The binder covered a surface of ISCU, the iron-sulfur cluster assembly enzyme, where neighboring strands displayed nonpolar side chains and lysines, bordered by loops and helices.

Target sequence: YIVSLQAGTALLLCTMLSEIHVVDHYENPRNVGSLDKNAKNVGTGLVGAPACGDVMKLQVEVDENGKITDARFKTFGCGSAIASSSLATEWVKGKTVDEALKIKNTDIAKELCLPPVKLHCSMLAEDAIRAALADYKLKQGPKSSEPGKNASVA

Starting minibinder, 73 residues: PVVIERENYRLRRWRDKNGEYRVLEITDEDGEVRRFWYDPNELEEDREIYRYIYEWARRQGISVEEIRYIFNQ

Structure prediction before any mutation:
Amino acid sequence: YIVSLQAGTALLLCTMLSEIHVVDHYENPRNVGSLDKNAKNVGTGLVGAPACGDVMKLQVEVDENGKITDARFKTFGCGSAIASSSLATEWVKGKTVDEALKIKNTDIAKELCLPPVKLHCSMLAEDAIRAALADYKLKQGPKSSEPGKNASVA
Amino acid sequence: PVVIERENYRLRRWRDKNGEYRVLEITDEDGEVRRFWYDPNELEEDREIYRYIYEWARRQGISVEEIRYIFNQ
């Protein structure tokens, strides 16, 4: 009964925290906007499916050291999709390309406490990150072997 | 503030540190609200998203004329 009460309380708290976190990102989305998709240092990911009714565009700006210095998004979707996009842009900023590629939908879903029916929103956000970084890498010239991400850091 | 309000959609203004945006809010047949923040001065940057919204909204019964009107505000 103590375990049952604690489990019920934990579920209620997680539900409330998810609503607060989603509402915060929903009412005050971070990093709404666009970057120049034609710039060599900008990667663009556009993901979505007509059946799910969500579409995400996520863009990253990467510096000479391979560090993401800016990230912007435009998303049409439900509150969970908006919140996932908003959170994703916050999480990739300050990371290297390799670090950003490690972000998983499960990390996003846990942070936002997404219910099972909304897990696809976090998957779209992961897909958007990966698409943006793939676009960036394509622009860097595959024949020059590795990019300059091993350059000295300041 | 609200720019357009209709039975199943609303267009409103919204501002953050990066500028002023429009927020399109559409309620689908299941009652779920979908939203899109956009800058009316950058419509060409988001052509693929607008096409997606256009196709989606048409299936929800919003006319071509109404969608054109929304994005021209």
């Amino acid at each position: 009964y103590i375990v049952s009460l604690q489990a019920g309380t934990a579920l209620l708290l997680c539900t409330m925290l998810s609503e607060i976190h989603v509402v915060d990102h929903y009412e005050n989305p971070r990093n709404v906007g666009s970057l120049d998709k034609n710039a060599k240092n900008v990667g663009t990911g556009l993901v979505g499916a007509p059946a799910c009714g969500d579409v995400m565009k996520l863009q990253v700006e990467v510096d000479e050291n391979g560090k993401i210095t800016d990230a912007r998004f435009k998303t049409f979707g439900c509150g969970s999709a908006i919140a996932s996009s908003s959170l994703a842009t916050e999480w990739v900023k300050g990371k290297t390309v390799d670090e950003a590629l490690k972000i998983k939908n499960t990390d996003i879903a846990k942070e936002l406490c997404l219910p099972p029916v909304k897990l696809h929103c976090s998957m779209l956000a992961e897909d958007a990150i990966r698409a943006a970084l793939a676009d960036y890498k394509l622009k860097q010239g595959p024949k020059s072997s590795e990019p300059g991400k091993n350059a000295s850091v300041a | 503030p609200v720019v357009i309000e209709r039975e199943n959609y609303r267009l409103r203004r919204w501002r953050d540190k990066n500028g002023e945006y429009r927020v399109l809010e559409i309620t689908d047949e299941d009652g779920e609200v979908r939203r899109f923040w956009y800058d009316p001065n950058e419509l060409e940057e988001d052509r693929e998203i607008y096409r997606y919204i256009y196709e989606w909204a048409r299936r929800q019964g919003i006319s071509v004329e109404e969608i054109r009107y929304i994005f021209n505000q």

The binder's fourth strand made a backbone hydrogen bond with target Gly77, while its first helix lay across target Val55, Lys74 and Phe76. Each step mutated the binder and compared it with the reference, the best design so far. All structures and outcomes were computed, and no affinity was measured.

## Step 1: position 52

With p.Tyr52Phe, predicted binding was stronger, and the variant became the reference. In the first helix, tyrosine had touched target Ala49, Pro50 and Val55. Phenylalanine left Ala49 but added Gly53, Asp54 and Phe76, suggesting that the ring settled more snugly without its hydroxyl.

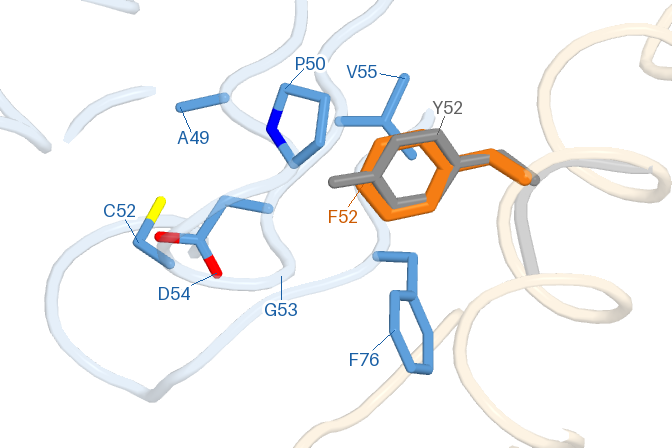
Binder p.Tyr52Phe, with the old side chain gray, the new one orange, and target residues including Pro50, Val55 and Phe76 blue. In every panel, a dashed line is a polar contact in that particular model; the text goes by what most predictions agree on, which may be fewer bonds.

## Step 2: positions 32, 34, 35 and 48

The combination of p.Glu32Phe, p.Arg34Gln, p.Arg35Met and p.Glu48Ile ranked far worse. On the fourth strand, positions 32 and 34 lost salt bridges to target Lys118 and Asp54, and position 35 lost its hydrogen bond to target Tyr26. Helix position 48 still touched target Leu46. Losing the charge pairs probably mattered, though no mutation was tested alone.

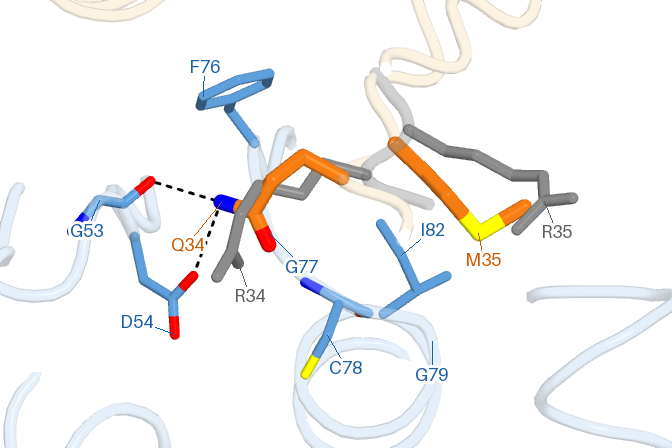
Binder p.Arg34Gln and p.Arg35Met with target Asp54, Gly77 and Ile82.

## Step 3: positions 34 and 52

Together, p.Arg34Tyr and p.Phe52Lys scored below the reference. Tyrosine preserved the strand's packing against target Phe76 but not the salt bridge to Asp54. Lysine retained only target Val55 from the ring's contacts, so either mutation could have been responsible.

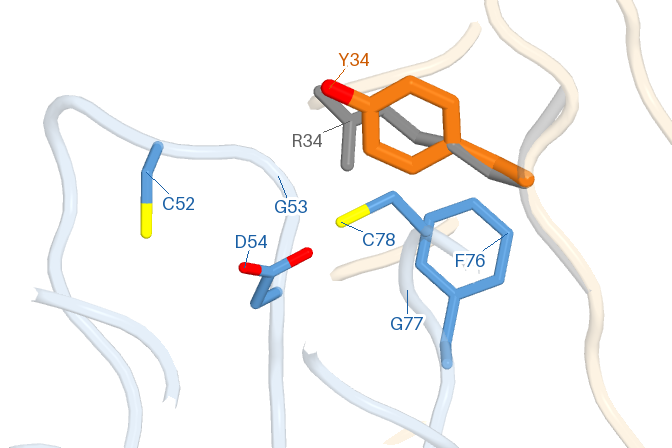
Binder p.Arg34Tyr beside target Asp54 and Phe76.

## Step 4: positions 42 and 71

Introducing p.Glu42Asp and p.Phe71Leu left predicted binding essentially unchanged, and the reference stayed. Loop residue 42 gave up only glancing contact with target Ser34 and Lys74, while residue 71, in the second helix, had no lasting target contact in either form.

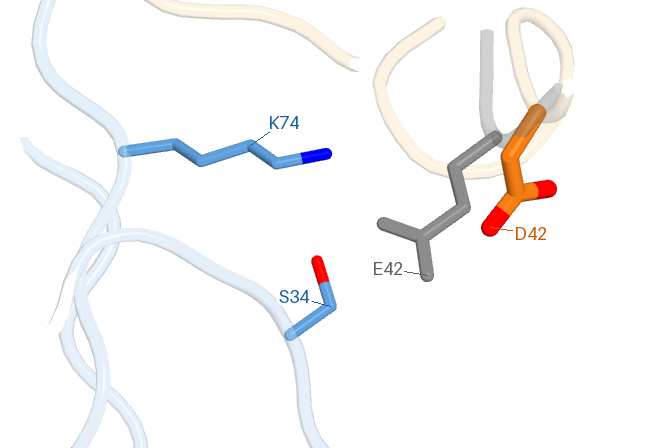
Binder p.Glu42Asp with target Ser34 and Lys74.

## Step 5: position 49

On its own, p.Ile49Phe was expected to reduce affinity sharply. This helix isoleucine had rested against target Val55 and Lys74, and phenylalanine also reached Leu46, Met56, Lys57 and Thr75. Touching more residues need not mean fitting better: the ring may have crowded a space suited to isoleucine.

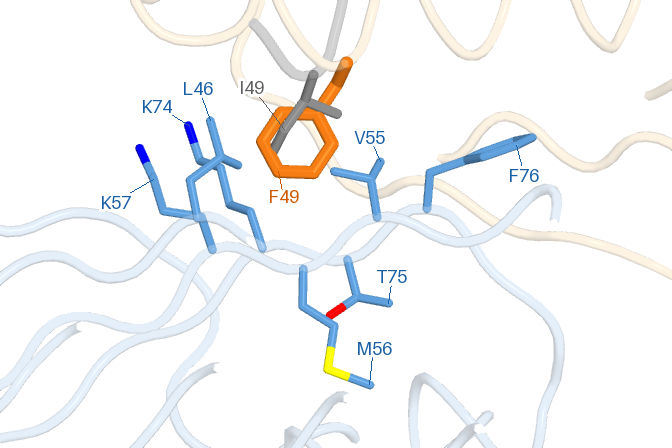
Binder p.Ile49Phe among target Leu46, Val55, Lys57 and Lys74.

## Step 6: position 52

The p.Phe52Leu variant underperformed in silico. Leucine held on to target Pro50 and Val55 but lost Gly53, Asp54 and Phe76. Nonpolar character alone was apparently insufficient where a broad, flat ring could span the patch.

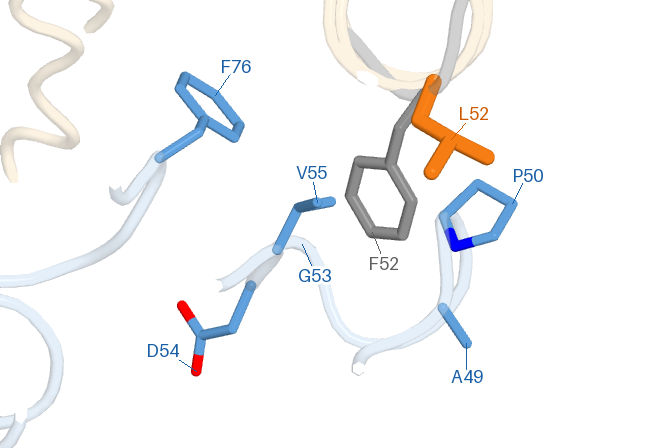
Binder p.Phe52Leu with target Pro50, Val55 and Phe76.

## Step 7: positions 36 and 53

Pairing p.Phe36His with p.Ile53Leu weakened predicted binding. On the strand, histidine exchanged packing against target Lys74 and Thr75 for a hydrogen bond to the Thr75 backbone. Both it and the helix leucine still met target Phe76. Burying a polar ring or reshaping residue 53 might explain the decline.

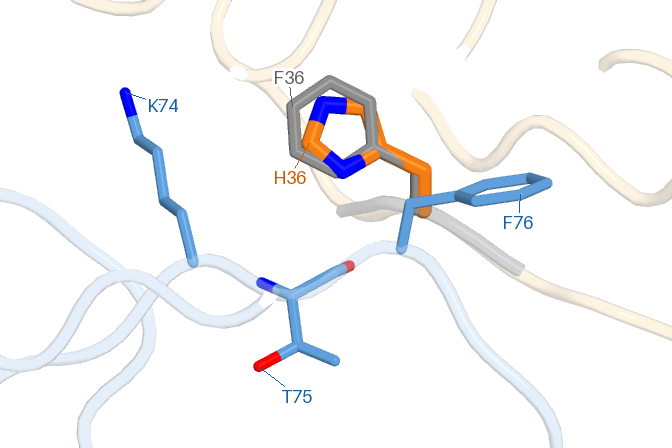
Binder p.Phe36His beside target Lys74, Thr75 and Phe76.

## Step 8: positions 49 and 53

The helix mutations p.Ile49Thr and p.Ile53Val scored far below the reference. Threonine lost target Lys74 and only grazed Val55, while valine remained against target Phe76. Shrinking both side chains probably loosened the nonpolar center of the interface.

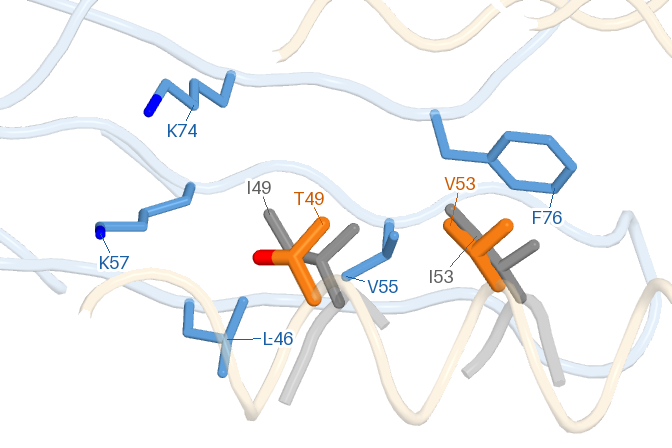
Binder p.Ile49Thr and p.Ile53Val with target Val55, Lys74 and Phe76.

## Step 9: positions 52 and 53

With p.Phe52Tyr and p.Ile53Tyr, predicted binding was much weaker. Residue 52 hydrogen-bonded to the backbone of target Gly48 but left Gly53, Asp54 and Phe76. Step 1 had already favored phenylalanine there. The bulkier residue 53 still touched target Phe76 and may have added strain.

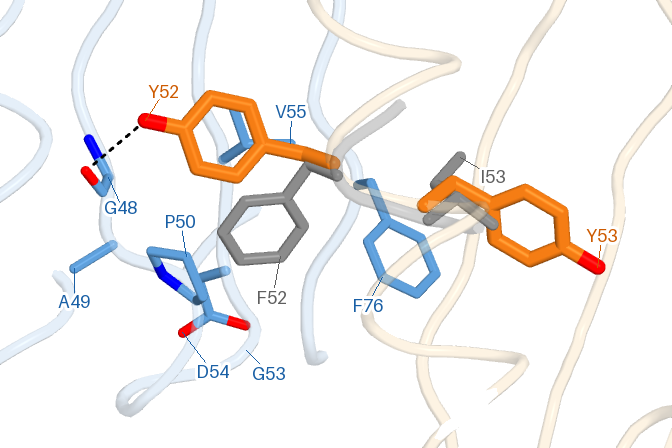
Binder p.Phe52Tyr and p.Ile53Tyr with target Gly48, Pro50 and Phe76.

## Step 10: position 26

The third-strand mutation p.Ile26Ala ranked worse. Isoleucine had only brushed target Phe76, and alanine made no lasting contact. So small a loss explains little, but isoleucine may also have supported the binder's own fold.

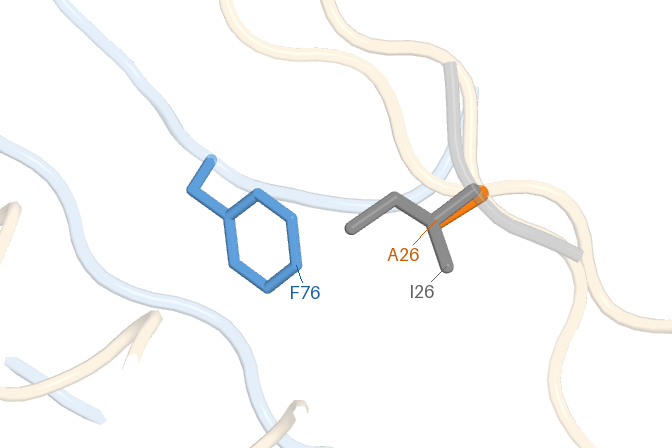
Binder p.Ile26Ala with target Phe76.

## Step 11: positions 49 and 56

Combining p.Ile49Asp and p.Trp56Ile was expected to reduce affinity greatly. Aspartate formed a salt bridge with target Lys57 but abandoned the packing against Val55 and Lys74. Farther along the helix, residue 56 kept target Phe76 and added Gly53. The new charge pair seemingly could not repay the loss of nonpolar bulk.

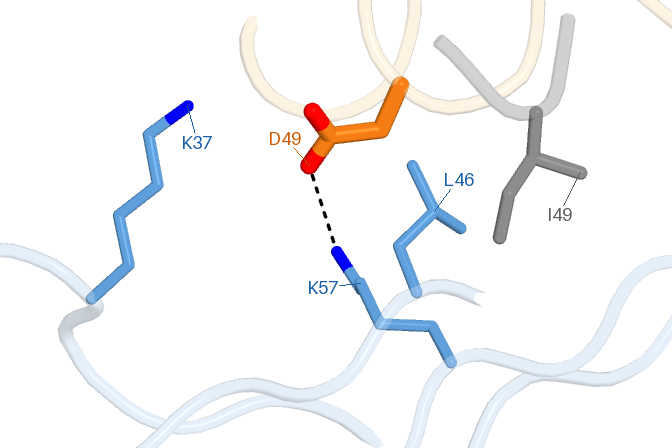
Binder p.Ile49Asp with target Lys37, Leu46 and Lys57, the old binder superimposed on the new pose.

## Step 12: positions 2 and 51

A variant carrying p.Val2Leu and p.Arg51Glu outperformed the reference in silico and replaced it. Neither position, in the first strand and first helix respectively, steadily touched the target before or after. Binder Glu55 and Arg59 gained contact with target Pro50, and binder Ile26 with target Phe76, so the benefit may have been indirect.

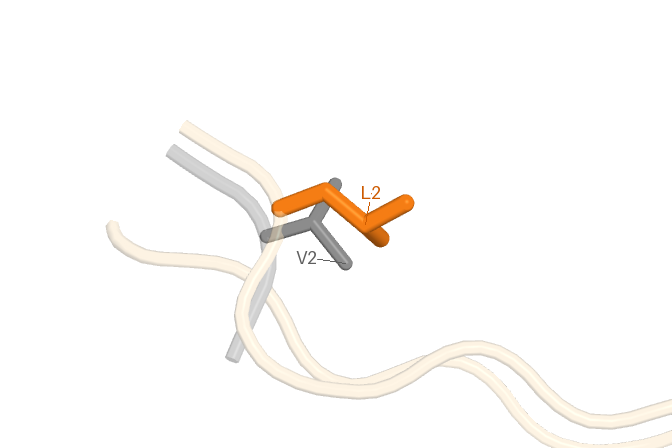
Binder p.Val2Leu, with no target residue near enough to draw.

## Step 13: positions 33, 38, 45 and 71

Taken together, p.Val33Ile, p.Tyr38Pro, p.Glu45Gly and p.Phe71Leu ranked worse. Residue 33 remained peripheral, 38 lost a faint contact with target Lys74, 45 kept its backbone hydrogen bond to target Lys57, and 71 stayed off the interface. Proline in a strand and glycine in a helix may have destabilized the binder.

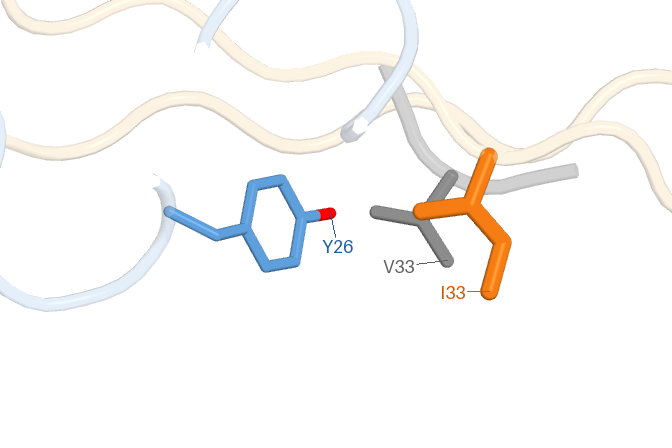
Binder p.Val33Ile near target Tyr26.

## Step 14: position 36

The p.Phe36Leu variant scored about level with the reference and was not kept. Both side chains lay against target Phe76, suggesting that this strand position could manage with a nonaromatic, nonpolar residue.

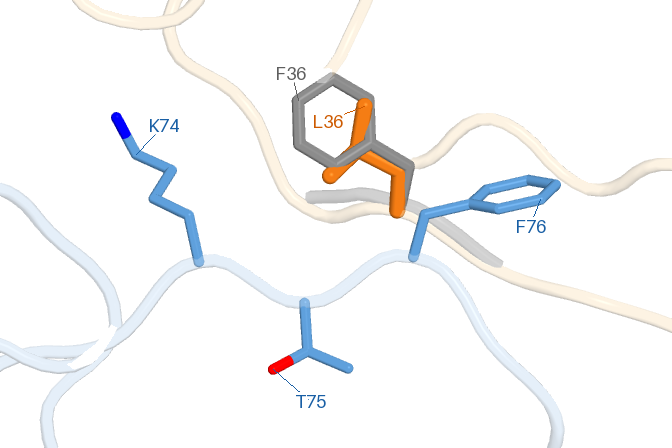
Binder p.Phe36Leu with target Lys74, Thr75 and Phe76.

## Step 15: positions 32 and 53

After p.Glu32Leu and p.Ile53Ser, predicted binding was far weaker. Leucine still touched target Cys78 but could not pair with Lys118. Serine stayed beside target Phe76 while offering much less nonpolar surface. Both losses plausibly contributed.

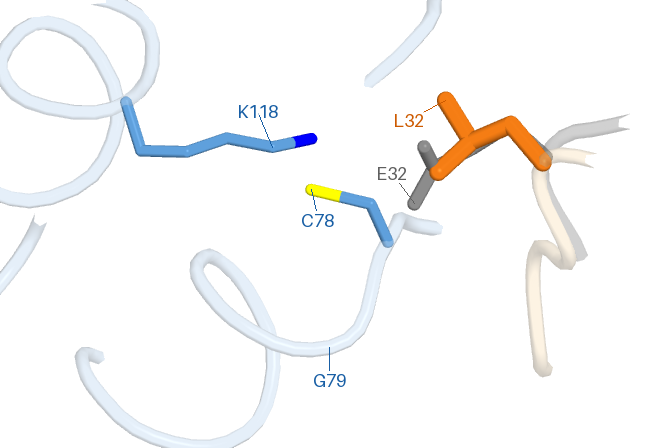
Binder p.Glu32Leu with target Cys78 and Lys118.

## Step 16: position 35

The single mutation p.Arg35Ile underperformed in silico. Packing against target Tyr26 and the backbone hydrogen bond with Gly77 both survived, so these contacts did not explain the result. Arginine's ability to reach target Glu27, seen in several other variants, may have mattered.

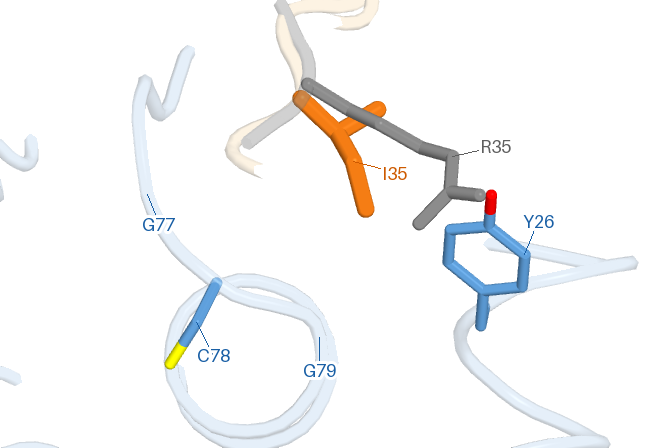
Binder p.Arg35Ile beside target Tyr26 and Gly77.

## Step 17: position 46

Lengthening a helix side chain through p.Asp46Glu was expected to enhance affinity, and this became the reference. Both acids formed salt bridges with target Lys57 and Lys74, though glutamate perhaps reached them more comfortably. Elsewhere, binder Arg35 gained polar bonds to target Tyr26 and Glu27, while binder Trp14 lost its contacts.

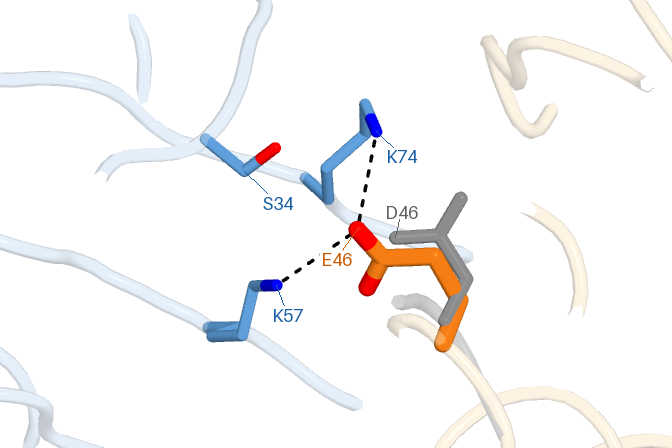
Binder p.Asp46Glu with target Lys57 and Lys74.

## Step 18: positions 11, 37, 46 and 48

The set p.Leu11Ile, p.Trp37Arg, p.Glu46Asp and p.Glu48Asp scored above the reference and was carried forward. On the fourth strand, arginine kept target Pro29 and Val32, lost Ile82, and added hydrogen bonds to the Tyr26 and Glu27 backbones. Residue 46, aspartate again, paired only with target Lys74, while residue 48 took up target Lys57. Residue 11 stayed off the interface. The new polar contacts may have helped, but their effects were not separated.

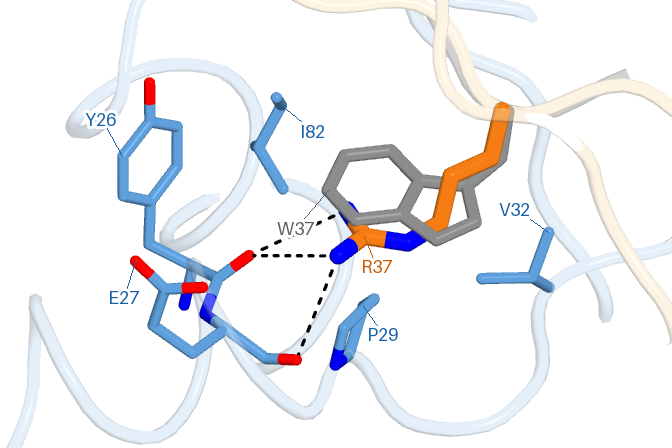
Binder p.Trp37Arg with target Tyr26, Glu27, Pro29 and Val32.

## The resulting design

The step 18 variant was the best overall, ranking far better than the start with a confidently predicted interface. It carried p.Val2Leu, p.Leu11Ile, p.Trp37Arg, p.Glu48Asp, p.Arg51Glu and p.Tyr52Phe.

Final sequence: PLVIERENYRIRRWRDKNGEYRVLEITDEDGEVRRFRYDPNELEEDRDIYEFIYEWARRQGISVEEIRYIFNQ

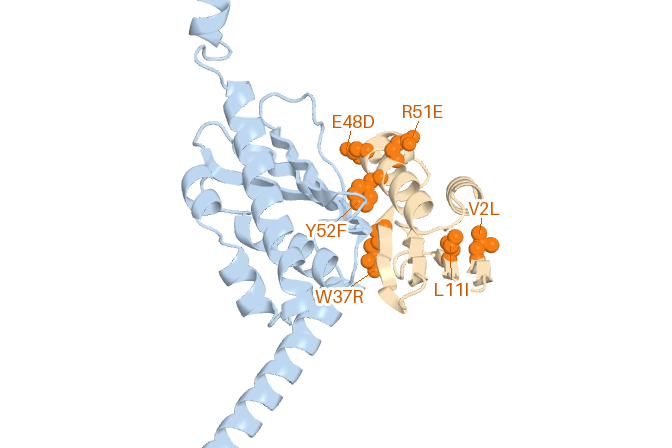
The final complex, with the target pale blue, the binder pale orange, and side chains differing from the start as orange spheres.

The predictions favored a closely fitted nonpolar center over target Val55, Lys74 and Phe76: phenylalanine at binder position 52, isoleucine at 26, 49 and 53, and phenylalanine or leucine at 36. Binder Trp56 also remained, although neither it nor Ile53 was varied alone.

Around that center, they favored complementary polar groups. Binder Glu32 faced target Lys118, acids at binder 46 and 48 faced target Lys74 and Lys57, and arginines at binder 34, 35 and 37 lay within reach of target backbone and acidic groups. They argued against a bulky ring at 49 and tyrosine or leucine at 52. On the less direct evidence of combined mutations, they also disfavored small polar residues at 49 or 53, removing the fourth strand's charges, and placing proline in that strand or glycine in the first helix.